The target is a type II toxin-antitoxin system mRNA interferase toxin of the RelE/StbE family, from the Parcubacteria group.

Target sequence: MKIFQSNKFERSLKKLPRHTIEKAIERIFLFEQNPFDRRLDTHKLHGKLKNLWSFSVIDRIRVLFEFDKSDVILLDIGDHDLYR

Starting nanobody, numbered sequentially along the chain: QVQLVESGGGLVQAGGSLRLSCAVSGRISSNSKMGWFRQAPGKEREFVAGIIWGLGITYVADSAKGRFTISRDNAKNSVYLQMDSLKPEDTALYYCAAQVASRYSIYNFGGPYEYWGQGTQVTVSS

Predicted structure:
Amino acid sequence: MKIFQSNKFERSLKKLPRHTIEKAIERIFLFEQNPFDRRLDTHKLHGKLKNLWSFSVIDRIRVLFEFDKSDVILLDIGDHDLYR
Amino acid sequence: QVQLVESGGGLVQAGGSLRLSCAVSGRISSNSKMGWFRQAPGKEREFVAGIIWGLGITYVADSAKGRFTISRDNAKNSVYLQMDSLKPEDTALYYCAAQVASRYSIYNFGGPYEYWGQGTQVTVSS
Repeated sequence: MKIFQSNKFERSLKKLPRHTIEKAIERIFLFEQNPFDRRLDTHKLHGKLKNLWSFSVIDRIRVLFEFDKSDVILLDIGDHDLYR
Repeated sequence: QVQLVESGGGLVQAGGSLRLSCAVSGRISSNSKMGWFRQAPGKEREFVAGIIWGLGITYVADSAKGRFTISRDNAKNSVYLQMDSLKPEDTALYYCAAQVASRYSIYNFGGPYEYWGQGTQVTVSS
């Protein structure tokens, strides 16, 4: 599984506190091993974000992503503002 | 364009320590990731530890957490793996790897790396 990222993901990640970035990296490692590991609380989104997915990092921080066949594109990271 | 040369492998008794070095020739940008991987005979290559060059953020795999530390030296253009409390199961060929900025994520330490060293053997005896 190859993991790509958008420019938006990069910008959003760099705005986070260092400890949150470190946790995000830990969660991306778990995700690569198993995207549906229970610790990630991975789920598909609905409504206008249909076909997008999210997984948990820490507290209310989540990663927004999409599948591209067997690969993944990381789209954004943050709190509830992701869902706009 | 980037070359990686590992050194510092050898034979060590269980409980001992070893420091691996990875000399980088070429430019490493702030948007690069580097990692250490290992492969024991008959097993798949596995991630050991990684570092985001610009941020200095590190991650160590669970099998090595608390025992191994990854670090970098900007002046020497080098990455190190300090291995303490070594166990026989740490016996493997250790590779240094790098991914420069590209369309792949650098925040994914398990996936892909463009540049690989030749490996340095670590053997831990009982």

All structures and outcomes here were computed rather than measured.

The first variant combined I57L in the binder's CDR2 with R103Y in CDR3. I57 had rested against the target's R18, I21, E22 and I25, and R103 against its F4. This was a better predicted binder and became the parent sequence. L57 kept those partners except E22, Y103 only grazed F4, and binder N108 reached target E32. Leucine may have fitted the helix surface better, though neither change was tested alone.

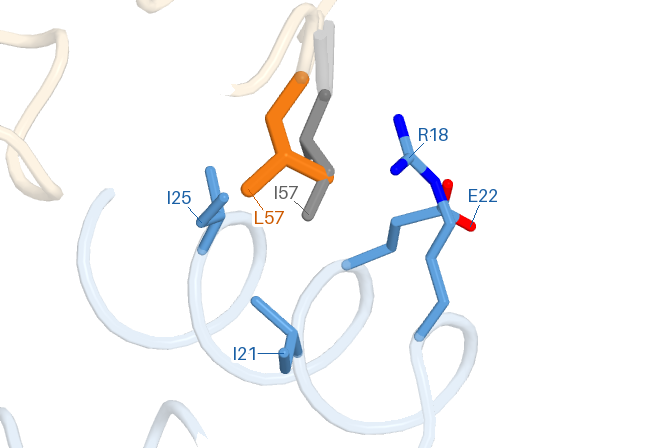
I57L beside target R18, I21, E22 and I25, with the old side chain gray, the new one orange and the target blue. The close-ups each come from a single predicted structure, whose polar contacts are dashed; the text follows the consensus of the predictions, so the two can differ.

Next came Y59N in CDR2 and S105N in CDR3. Y59 had covered target I25, E26 and F29, while S105 hydrogen-bonded to target Q5 and, backbone to backbone, to I3. Computed binding went down sharply, and the parent sequence stayed. No reliable complex emerged; losing the aromatic cover or disturbing the strand pairing could have been responsible.

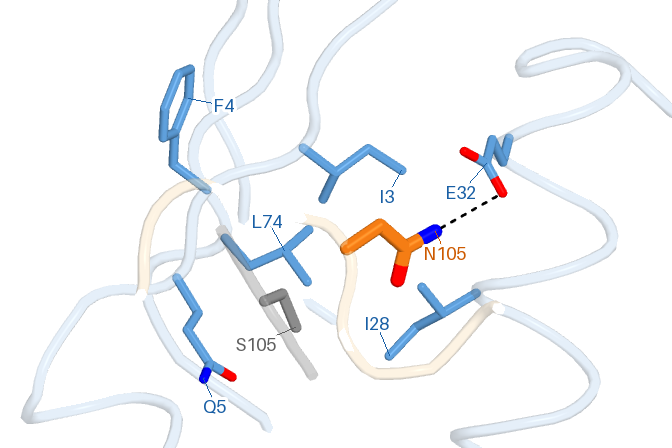
S105N near target I3, F4 and Q5.

N108A and E114D both altered CDR3. N108 had touched target I3, I28 and E32, whereas E114 had no lasting contact. The variant was predicted to bind far more tightly and became the parent sequence. A108 retained I3 and E32, D114 stayed out of contact, and the backbones of binder F109 and G110 gained hydrogen bonds to E32. The smaller alanine perhaps let the loop settle closer, although D114 may have contributed.

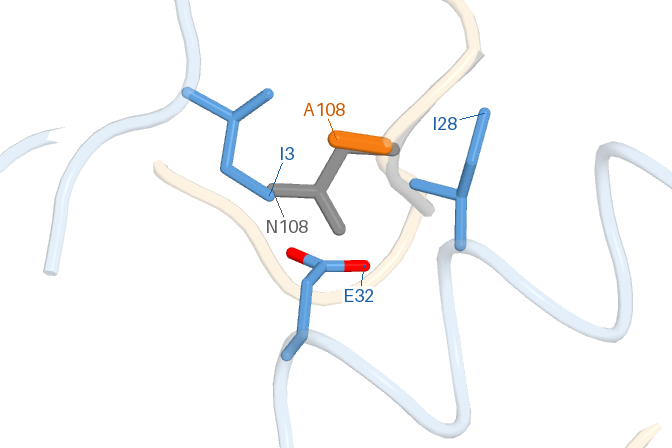
N108A with target I3, I28 and E32.

S105Y and I106Y replaced the serine paired with target I3 and a neighbor that brushed target Q5. They were predicted to be severely damaging and were dropped. The binder could not be placed reliably, possibly because adjacent large rings crowded the target's strand.

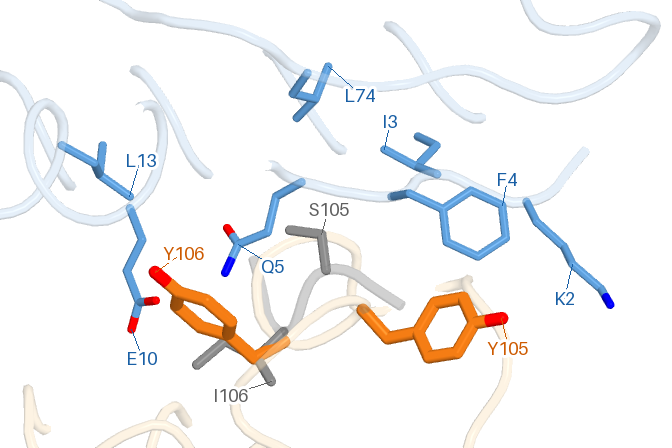
S105Y and I106Y near target I3, F4 and Q5.

Another variant joined Y59R, Y104L and S105N. Y59 had lain on the target's helix at I25, E26 and F29, Y104 on its K2 and F4, and S105 along I3 and Q5. It was a much poorer predicted binder and was set aside. Its position was uncertain, perhaps because helix and strand contacts were disturbed together.

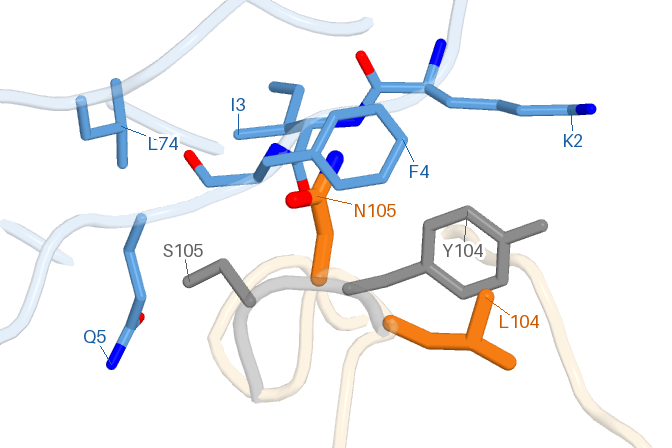
S105N and Y104L, laid onto the earlier pose, near target K2, I3, F4 and Q5.

S105K came with F109V, also in CDR3. Besides the serine's bonds to target I3 and Q5, this involved F109, which touched target I25 and bonded to E32 through its backbone. The pair was expected to reduce affinity greatly and was not kept. No dependable structure resulted; lysine may have been too long, or valine too short.

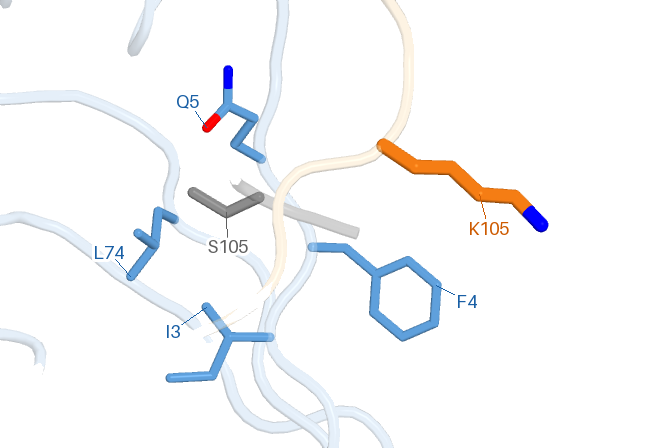
S105K, laid onto the earlier pose, near target I3, F4 and Q5.

S105N returned alongside Y107W and G111K in CDR3. Beyond the strand-pairing serine, Y107 had nestled among target Q5, E10, L13 and I25, hydrogen-bonding to E10, and the G111 backbone had bonded to target E32. Computed binding fell steeply, leaving the parent sequence unchanged. The modelled arrangement was unreliable. Tryptophan is bulkier and lacks tyrosine's hydroxyl, but any of these changes could have mattered.

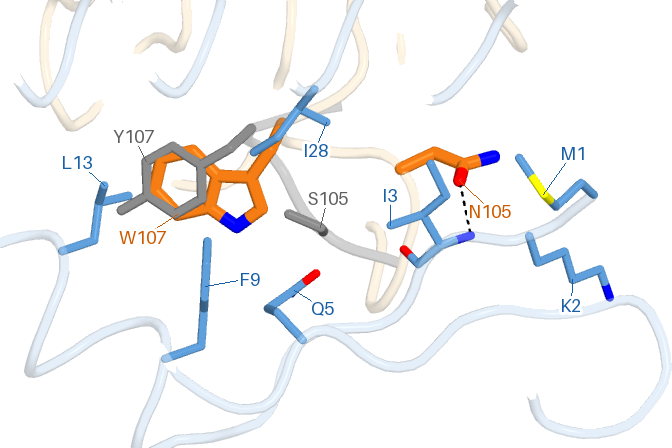
Y107W and S105N near target I3, Q5, F9 and L13.

L57I and A108N restored two starting residues. L57 had contacted target R18, I21 and I25, and A108 target I3 and E32. The variant was predicted to bind much more weakly and was discarded. I57 missed R18, and N108 regained I28. Binder L55 gained a backbone bond to R18, but Y59 lost target I25 and F109 its bond to E32. Since D114 remained, the result supported leucine, alanine or both as real contributors to the earlier predicted gains.

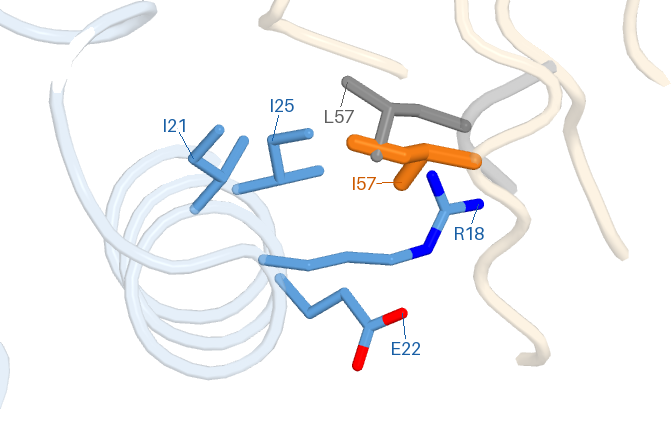
L57I beside target R18, I21, E22 and I25.

F109V was then paired with G111R. Both original residues had made backbone bonds to target E32, and F109 also touched I25. Predicted affinity dropped heavily, so neither was retained. There was no trustworthy complex. Arginine might seem suited to a glutamate, but these bonds came from the backbone and probably depended more on loop shape than on charge.

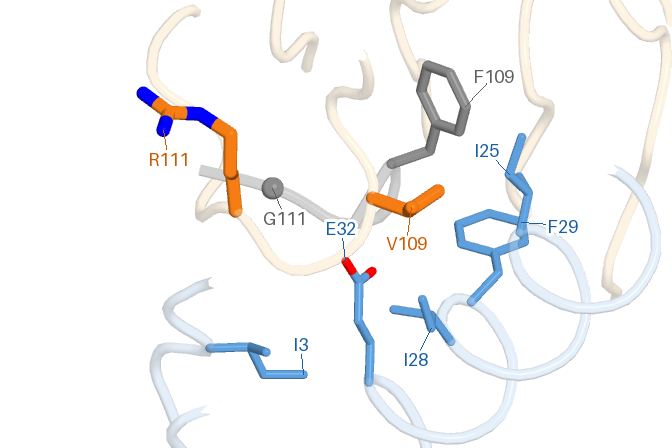
F109V and G111R near target I25, F29 and E32.

L57Q, Y104F and S105G altered the residues facing the target's R18, I21 and I25, its K2 and F4, and its I3 and Q5, respectively. This far poorer predicted binder was rejected, and its placement was unresolved. Glutamine put a polar group against isoleucines, and glycine removed the serine hydroxyl; either could have been costly.

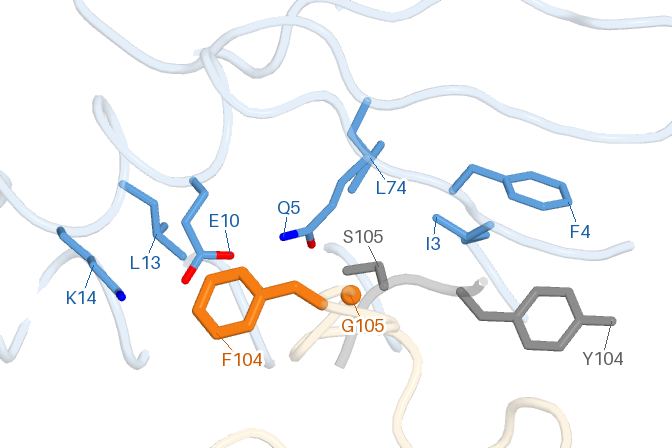
Y104F and S105G, laid onto the earlier pose, near target I3, F4 and Q5.

Y107K and G110E introduced charges into CDR3, where Y107 had bonded to target E10 and touched L13 and I25, and the G110 backbone had bonded to target E32. They were predicted to be highly damaging and were not adopted. No clear binding mode appeared. Lysine probably replaced the ring's hydrophobic contacts poorly, and glutamate may have repelled E32.

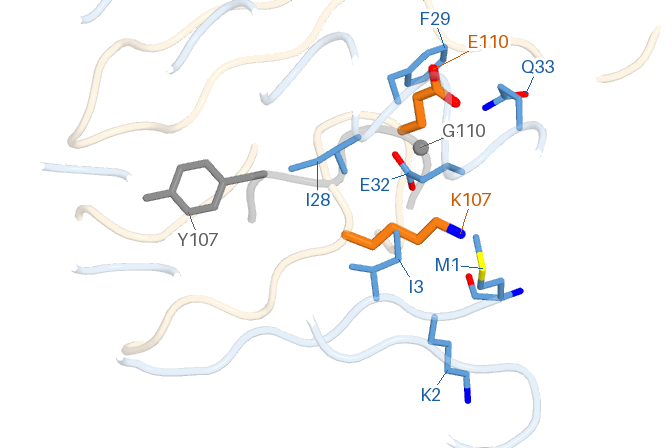
Y107K and G110E, laid onto the earlier pose, near target I3, F29 and E32.

Y104G and S105I changed the stretch lying along target K2, I3, F4 and Q5. Computed binding went far down, and the parent sequence stood. G104 merely skimmed Q5, while I105 touched I3 and F4 without the serine's hydrogen bonds. Binder Y107 also lost its bond to E10, A108 its contact with I3, and F109 its bond to E32, suggesting that this stretch positioned the rest of the loop.

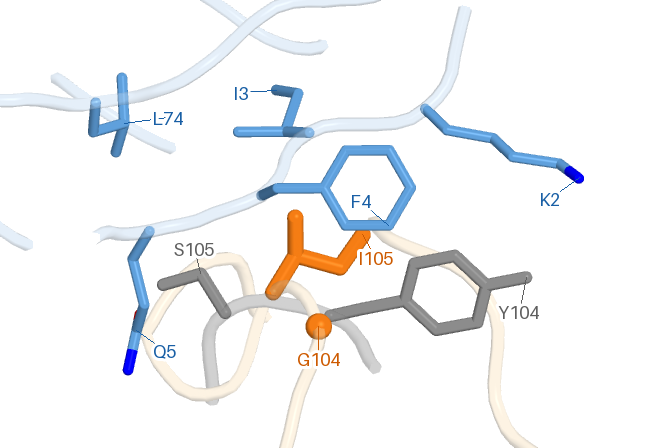
S105I and Y104G beside target K2, I3, F4 and Q5.

L55W in CDR2 accompanied Y104F and G111H. L55 had touched target K14, Y104 target K2 and F4, and the G111 backbone target E32. The combination was expected to reduce affinity markedly and was abandoned. Without a credible complex, the cause stayed unclear, and even the conservative Y104F could not be judged separately.

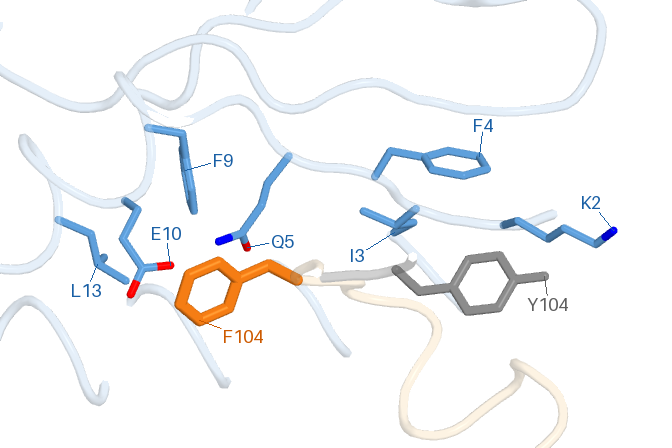
Y104F, laid onto the earlier pose, near target K2, I3 and F4.

Y59D and G111A replaced the ring over target I25, E26 and F29 and a glycine bonded to target E32. The variant was predicted to bind far more weakly and was not pursued. Its docking was uncertain. Aspartate would have removed hydrophobic cover while bringing negative charge near E26, although alanine may also have strained the loop.

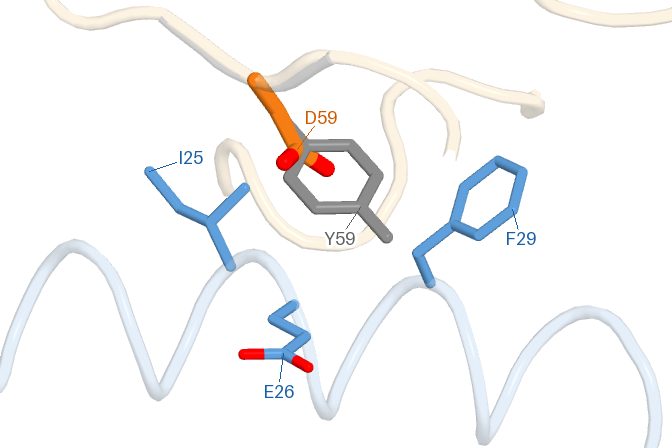
Y59D, laid onto the earlier pose, near target I25, E26 and F29.

Y104D and G111Y followed, at positions that had touched target K2 and F4 and bonded to target E32, respectively. The result was a much poorer predicted binder, also left behind. D104 kept only F4, while Y111 reached K2 and preserved the backbone bond. Position 111 could therefore hold a ring in the model, but this apparently did not compensate for losing the one at 104.

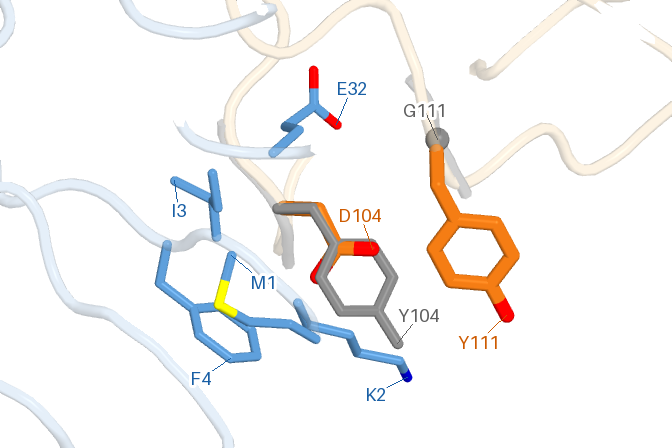
Y104D and G111Y near target K2, F4 and E32.

Y59V and Y103T exchanged two tyrosines, one spanning target I25, E26 and F29, the other scarcely reaching target F4. Computed binding declined greatly, and the parent sequence was retained. V59 held only F29. T103 and S105 now touched F4, and binder L55 and L57 reached R18 and E22, respectively. These additions seemingly could not replace tyrosine's broad coverage of the helix.

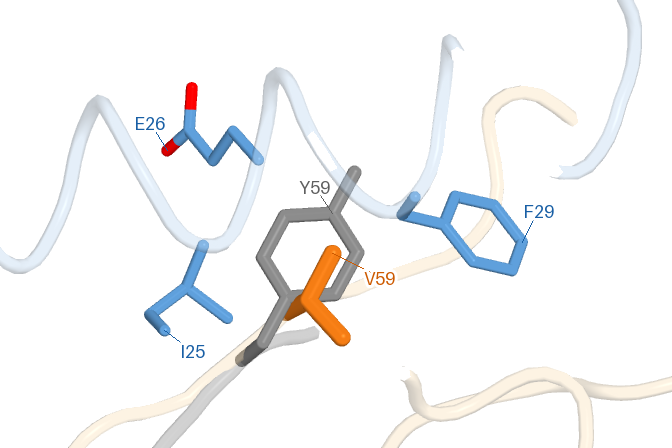
Y59V beside target I25, E26 and F29.

I52Y and L55F in CDR2 were combined with I106S. I52 had lightly contacted target I25, L55 had met target K14, and I106 had brushed target Q5. The set was predicted to be very damaging and was dropped. No convincing complex formed, and such modest original contacts did little to explain why.

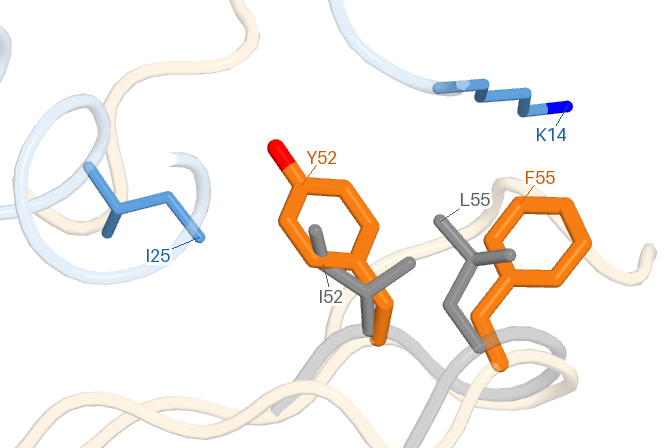
L55F and I52Y, laid onto the earlier pose, near target K14 and I25.

S32Y and M34F in CDR1 came with Y103R. Neither CDR1 residue had steadily contacted the target, and Y103 only grazed its F4. These changes were expected to enhance affinity and were kept. Y32 and F34 remained out of contact, and R103 was as marginal as the tyrosine. The contacts did not explain the gain, though the new rings might have supported the binding loops.

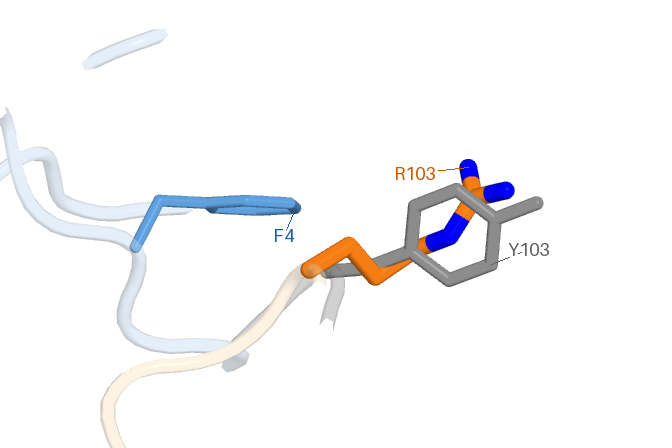
Y103R beside target F4.

That variant was the best overall, a far better predicted binder than the start, with a confidently modelled interface. It carried S32Y, M34F, I57L, N108A and E114D.

Final sequence: QVQLVESGGGLVQAGGSLRLSCAVSGRISSNYKFGWFRQAPGKEREFVAGIIWGLGLTYVADSAKGRFTISRDNAKNSVYLQMDSLKPEDTALYYCAAQVASRYSIYAFGGPYDYWGQGTQVTVSS

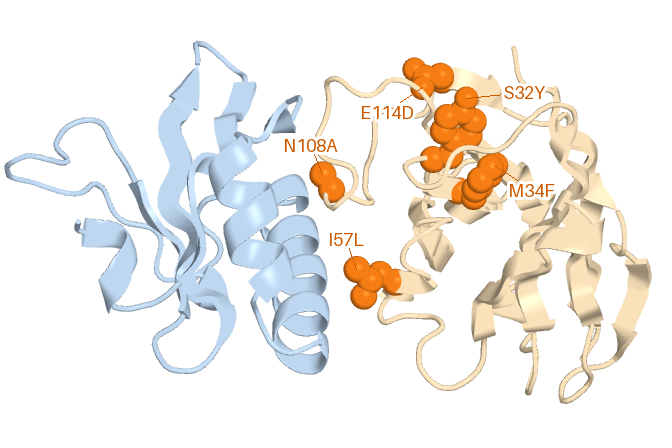
The final complex, with the target pale blue, the binder pale orange and side chains differing from the start as orange spheres.

The predictions favor a binder that grips both the target's first strand and its adjoining helices. Along the strand, they favor Y104 against target K2 and F4, and a small, polar S105 hydrogen-bonding to I3 and Q5. Y107 suits the space by target L13 and I25, where it bonds to E10. The helix from R18 to F29 calls for hydrophobic and aromatic side chains, supplied by binder L57, Y59, F109 and framework F47. A small residue at 108 appears to help the backbones of F109 and G110 bond to target E32.

The predictions argue against replacing S105, giving up the tyrosines at 59, 104 and 107, or adding side chains at the glycines 110 and 111. Because changes always came in groups, these preferences remain inferences about individual positions.